Mutating a minibinder against UPF0122 protein AF333_09860

The target is UPF0122 protein AF333_09860 from Aneurinibacillus: MLEETTRLHLLYDFYGRLLKDRQRKYFEMYYRDDLSLGEIAEIEDISRQAVFEQVKRIARTLEEYERKLGLLARYEKRHTLLEELQRELSMEAPQDSRAMKLTHELLALEMEID

Starting binder: SVDYTGFPPEELVEMLLEEYHAFIAQNKKRIADFEKIAGDDKGILASIRRAKSLIEKDKIIIAKLEELRGILN

Co-folded model of the target and the binder:
Amino acid sequence: MLEETTRLHLLYDFYGRLLKDRQRKYFEMYYRDDLSLGEIAEIEDISRQAVFEQVKRIARTLEEYERKLGLLARYEKRHTLLEELQRELSMEAPQDSRAMKLTHELLALEMEID
Amino acid sequence: SVDYTGFPPEELVEMLLEEYHAFIAQNKKRIADFEKIAGDDKGILASIRRAKSLIEKDKIIIAKLEELRGILN
Repeated sequence: MLEETTRLHLLYDFYGRLLKDRQRKYFEMYYRDDLSLGEIAEIEDISRQAVFEQVKRIARTLEEYERKLGLLARYEKRHTLLEELQRELSMEAPQDSRAMKLTHELLALEMEID
Repeated sequence: SVDYTGFPPEELVEMLLEEYHAFIAQNKKRIADFEKIAGDDKGILASIRRAKSLIEKDKIIIAKLEELRGILN
């Protein structure tokens, strides 16, 4: 199970382009720039409570996209399968074999988030 | 999470091929749906570009998995 913050960053990598411009701004300020709710409230000239509600709504919106599309869950499944494949092959094949090289290449490609 | 411990490598390769083909199909459908409503919406157009990029990456991965399947057979 992913940590909640790590999960939100991955959800944003998958779905951030679907957010409204203002929602992306709040996400970036809070989760990427590490600004406090109070600091964001000062910048945006709104209450700290209003900032908290915006951040909470963004997280809920990202989870709704994931519920409908499942991109993160499929990404996690593929990673689990690739890691197990590498592990099973490492017990059967030489480390410098073409099979082992392919598993390393597959894991490297799948870990690229873009 | 599902425990795949002890599955034969050839079965894991087939499961992976199934997942990547399904993901390509999902992204193709997403592109088609988004293209119907995109207009000049920057967010939707960016999502289309990302989906196309993911399809191309998945094709590369499928080719490598097919090579691995050949080695294991």

All structures and binding outcomes here are computed predictions, not measurements.

1. Does R to F at position 50 weaken binding? In the starting binder, our first parent, R50 on helix 2 lies against target F14 and R17, close to the like charge of R17. Prediction: No, binding looks unaffected, and the parent stays. F50 meets target R17, L18 and L71. Removing the repulsion and trading one hydrophobic neighbor for others apparently brings no net benefit in this parent.

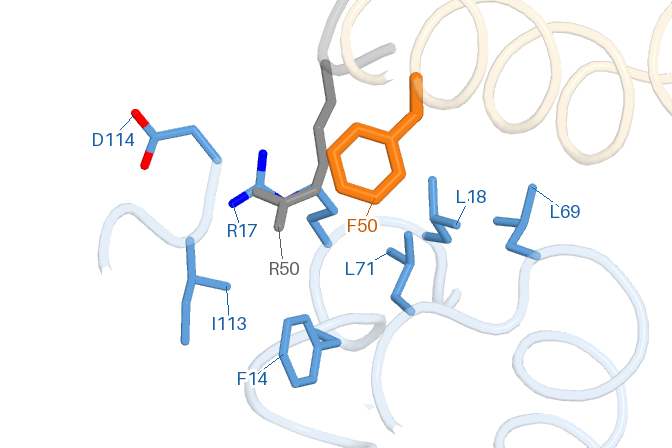
R to F at position 50, with the old side chain gray, the new one orange, and target residues including F14, R17, L18 and L71 blue. These views use one predicted model apiece and draw its polar contacts as dashes; the discussion ignores those that don't recur across predictions.

2. Is the mutant with K to F at position 64 expected to keep, gain or lose binding? Binder K64, on helix 2, rests against target L102, L106 and L109 and forms a salt bridge with E105. Prediction: Likely to lose a great deal, so the parent stays. The mutant cannot be placed reliably on the target. Lysine probably suits this site because its carbon chain covers the leucines while its charged tip reaches the glutamate, a pairing that a rigid, neutral ring cannot offer.

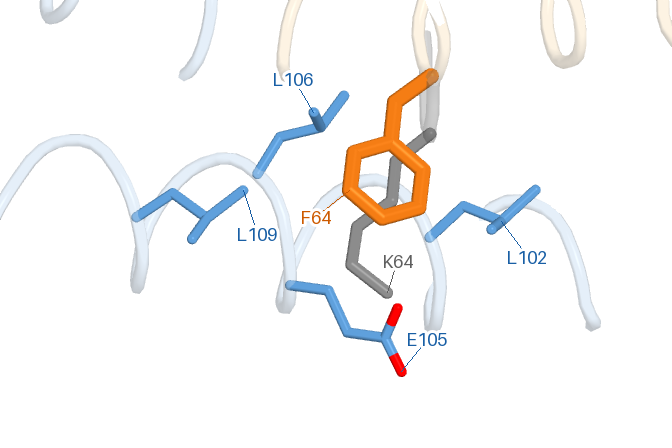
K to F at position 64, beside target L102, E105, L106 and L109.

3. What happens to binding if we go with L to Y at position 16? Binder L16, on helix 1, nestles against target L81 and L82. Prediction: Modelled binding gets far weaker, and the mutation is dropped. Y16 keeps target L82, leaves L81, reaches R78 and hydrogen bonds to E110. The larger, more polar side chain probably fits this hydrophobic spot too poorly for a hydrogen bond to compensate.

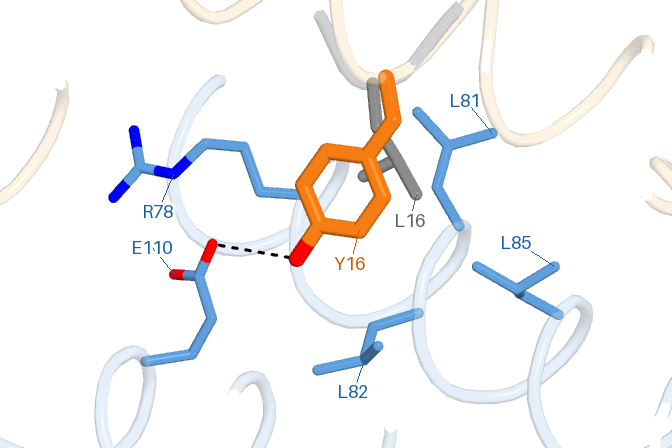
L to Y at position 16, among target R78, L81, L82, L85 and E110.

4. Would V to W at position 13 tighten or loosen the grip on the target? Binder V13, on helix 1, touches target L85. Prediction: The grip is expected to loosen greatly, so valine stays. No dependable bound structure emerges, leaving no new contacts to inspect. A plausible reason is that tryptophan is too bulky for the space between the helices.

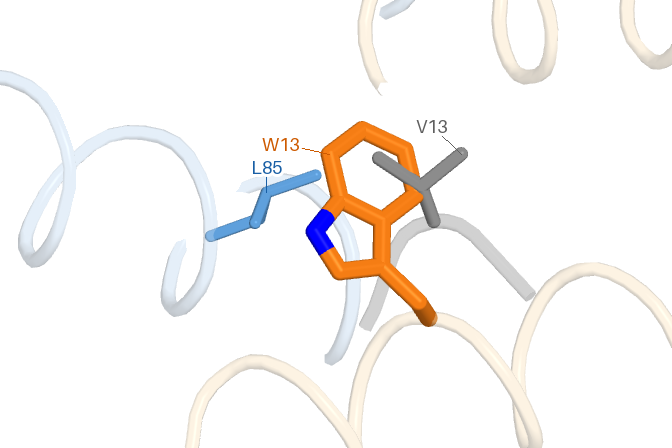
V to W at position 13, next to target L85.

5. Would ordering F to Y at position 23 give me a better binder than I have now? Binder F23, on helix 1, leans on target L71 and R78. Prediction: No, an equivalent binder is expected, and the parent is retained. Y23 keeps target R78 but loses L71, which suggests that contact between this ring and the leucine is dispensable.

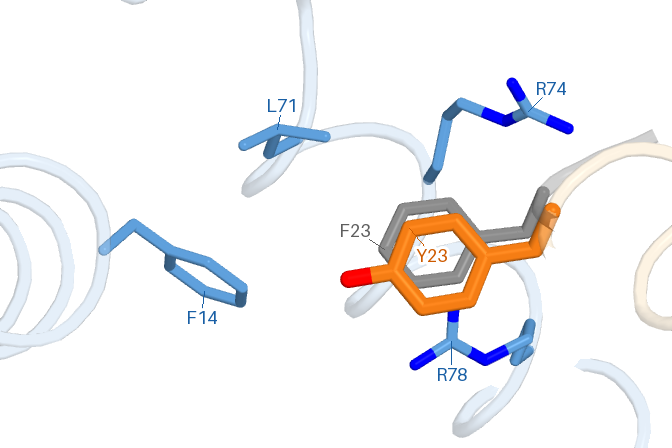
F to Y at position 23, with target F14, L71, R74 and R78.

6. Does F to V at position 7 weaken binding? Binder F7, in the loop before helix 1, only grazes target E88. Prediction: No, computed binding looks unaffected, and the parent stands. V7 is similarly marginal beside target E88, so the ring probably contributes little to the interface.

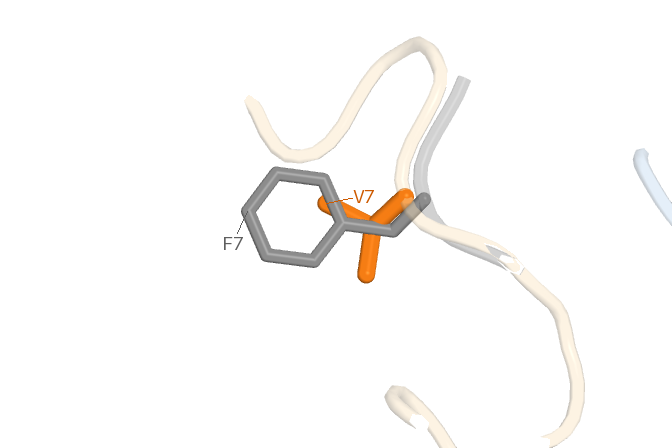
F to V at position 7, with no target residue near enough to be drawn.

7. Should we expect L to R at position 16 to keep, gain or lose binding? The parent's L16, on helix 1, sits against target L81 and L82. Prediction: Likely to lose binding by a wide margin, so leucine remains. How this mutant would dock is uncertain. Burying a charge among leucines, near the target's positive R78, is probably costly. Together with the tyrosine mutant, this points to a need for a nonpolar side chain of moderate size.

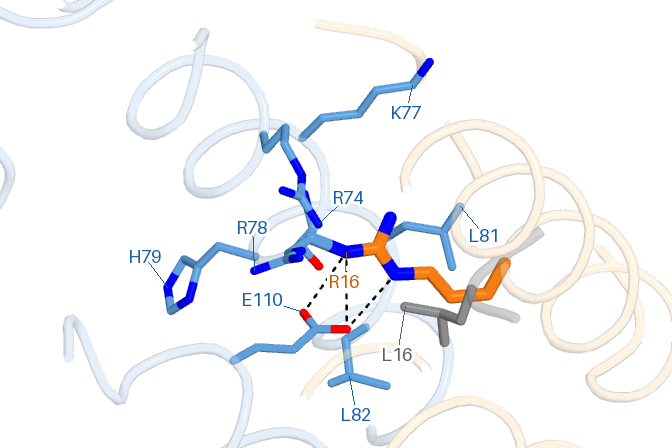
L to R at position 16, with target residues including R78, L81, L82 and E110.

8. What happens to binding with A to S at position 46? Binder A46, on helix 2, makes no consistent contact with the target. Prediction: Nothing really; modelled binding is roughly unchanged, and the mutation is not kept. S46 touches target R17 and hydrogen bonds to it, while binder R50 stops packing against that arginine. The changes may cancel, or an exposed hydrogen bond may offer little over one with water.

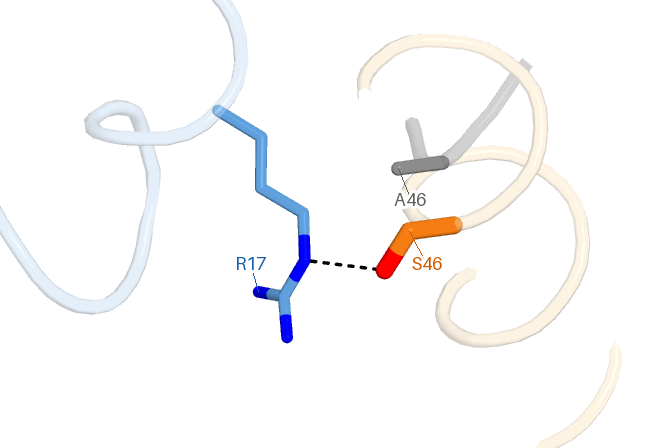
A to S at position 46, beside target R17.

9. Would S to F at position 47 tighten or loosen the grip? Binder S47, on helix 2, scarcely reaches target R17 and L18. Prediction: The computed grip tightens, and this mutant becomes the parent. F47 settles against target L18 and L71, probably covering a hydrophobic patch that serine was too small and polar to use. New hydrogen bonds may also help, from binder Q26 to target R74 and from binder R30 to the backbone of target L69.

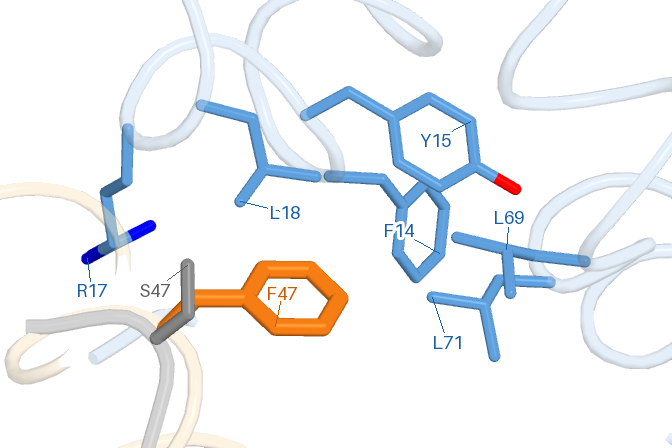
S to F at position 47, with target residues including R17, L18, L69 and L71.

10. Would ordering E to M at position 19 give me a better binder than the parent? Binder E19, on helix 1, forms salt bridges with target R74 and K77 and lies along K77 and R78. Prediction: No, a worse binder is expected, so glutamate stays. M19 contacts target K77, R78 and L81 but cannot pair with a charge. The added hydrophobic contact seems a poor exchange for salt bridges on this positive stretch.

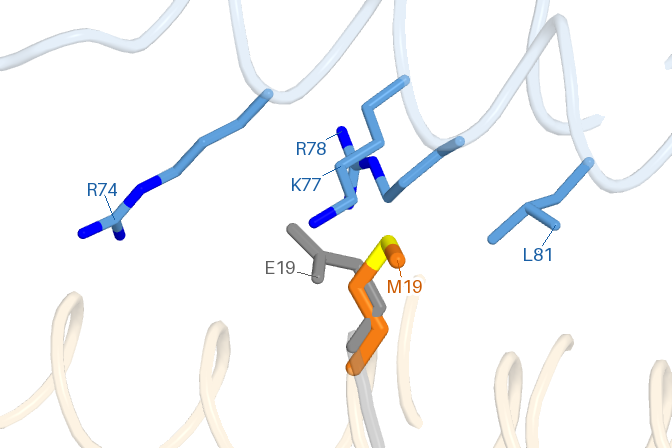
E to M at position 19, among target R74, K77, R78 and L81.

11. Does T to D at position 5 weaken binding? Binder T5, in the opening loop, only brushes target E84 and E88. Prediction: No, binding looks unaffected in the model, and the parent is unchanged. D5 puts a negative charge near both glutamates. The repulsion may be tolerated because water screens charges at the edge of an interface.

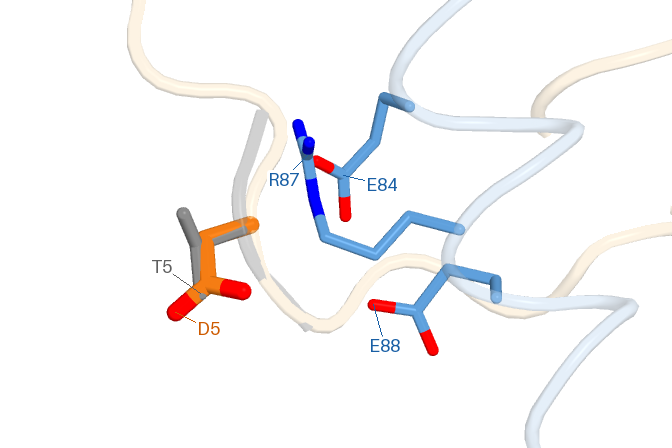
T to D at position 5, near target E84, R87 and E88.

12. Is I to Y at position 60 expected to keep, gain or lose binding? Binder I60, on helix 2, makes only glancing contact with target L109. Prediction: Likely to keep it, and the parent stays. Y60 hydrogen bonds to target E105 and rests on L109, but binder K64 loses its packing against those same residues. The tyrosine may simply take over part of its neighbor's job.

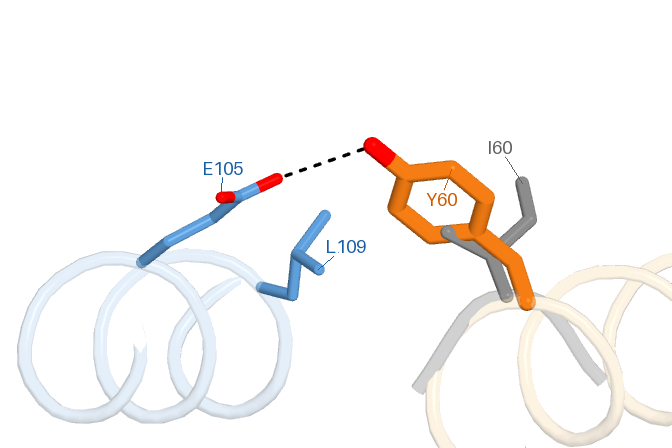
I to Y at position 60, beside target E105 and L109.

13. What happens to binding if we choose T to S at position 5? The parent's loop residue T5 hardly meets target E84 and E88. Prediction: Computed binding is roughly unchanged, so threonine remains. S5 just skims target E84, R87 and E88. As with aspartate, the result suggests that this side chain is too peripheral to matter much.

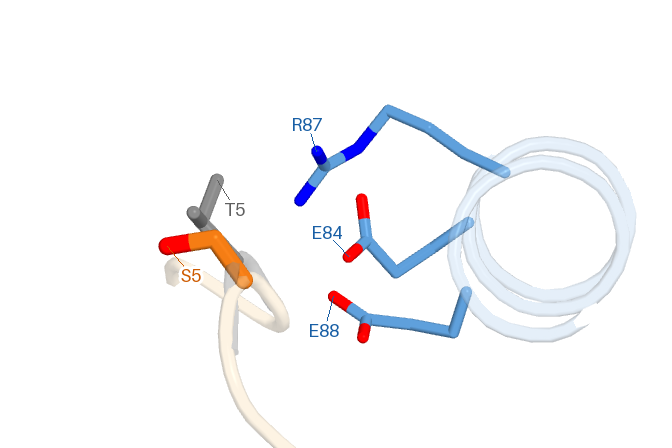
T to S at position 5, near target E84, R87 and E88.

14. Would V to L at position 13 tighten or loosen the grip? Binder V13, on helix 1, rests on target L85. Prediction: Neither, likely, and the parent is retained. L13 has only faint contact with target L85, while binder L72 now reaches target L89. The site appears to accept a modest increase in size, though not the bulk of tryptophan.

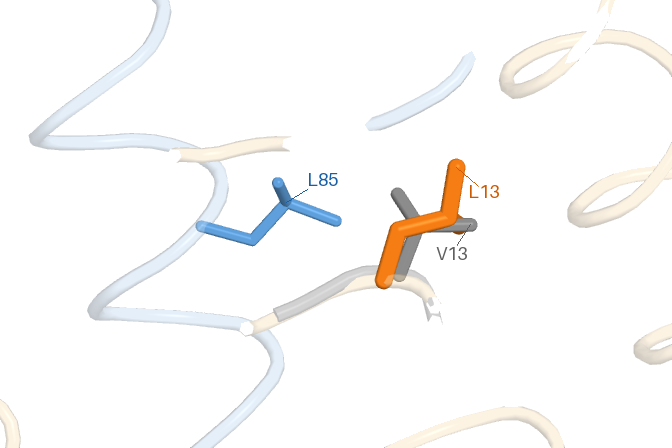
V to L at position 13, next to target L85.

15. Would ordering R to F at position 50 give me a better binder than the current parent? Here binder R50, on helix 2, hydrogen bonds to the backbone of target D13 and lies against the like-charged R17. Prediction: Yes, a better binder is expected, and it becomes the parent. F50 contacts target F14, R17, I113 and D114, and binder F47 additionally reaches target L69. This mutation was neutral in mutant 1, which differs only in having serine at position 47. With F47 occupying target L18 and L71, the second ring probably turns to adjacent surface and extends the hydrophobic cover.

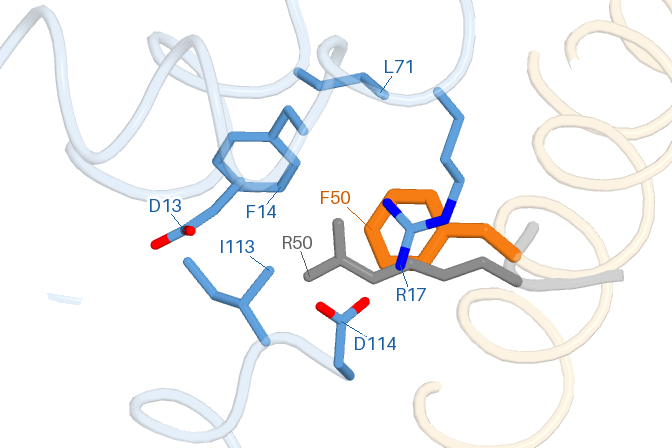
R to F at position 50, with target D13, F14, R17, L71, I113 and D114.

16. Does F to N at position 23 weaken binding? In this parent, F23 on helix 1 lies against target L71, R74 and R78. Prediction: No, modelled binding strengthens, and the mutation is carried forward. N23 hydrogen bonds to target R78. Binder L16 gains contact with target L85 and binder R30 with target L71, although binder D58 loses a salt bridge to target R78 and binder F47 leaves target L69. A small polar residue may suit the arginine and let neighbors settle closer, which the bulky tyrosine tried in an earlier parent would not allow.

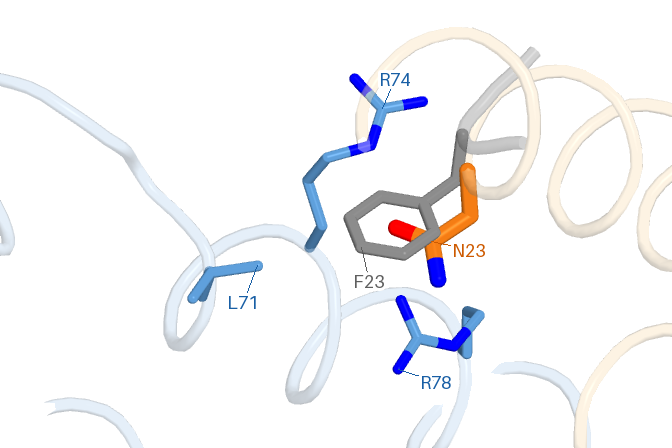
F to N at position 23, beside target L71, R74 and R78.

The best design combines S to F at position 47, R to F at position 50 and F to N at position 23, and is predicted to bind far better than the start, with a confidently modelled interface: SVDYTGFPPEELVEMLLEEYHANIAQNKKRIADFEKIAGDDKGILAFIRFAKSLIEKDKIIIAKLEELRGILN

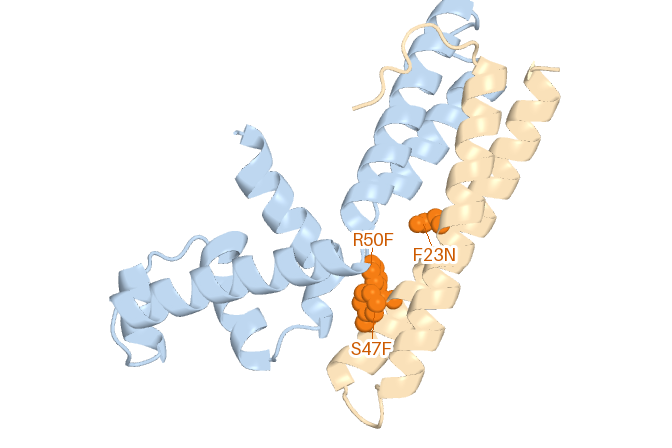
The whole final complex, with the target pale blue, the binder pale orange, and the mutated side chains N23, F47 and F50 as orange spheres.

The predictions favor a binder that lays moderately sized aliphatic side chains along the target's leucines. Binder L12, V13, M15 and L16 cover target L81, L82 and L85, while binder I61, L65 and L68 cover target L102, L106 and L109, though of these only positions 13 and 16 are tested here. Phenylalanine is favored at binder position 47, against target L18 and L71, and with it in place another is favored at position 50, against target F14, R17 and I113.

Around these hydrophobic contacts, the predictions favor polar partners for the target's charges: glutamate at binder position 19 for target R74 and K77, asparagine at position 23 for target R78, and lysine at position 64 for target E105 and the neighboring leucines. They argue against tryptophan at position 13, large polar or charged residues at position 16, and trading the salt bridges at positions 19 and 64 for hydrophobic side chains. The mutations tried at peripheral positions 5, 7, 46 and 60 leave predicted binding about the same, even when they add a hydrogen bond.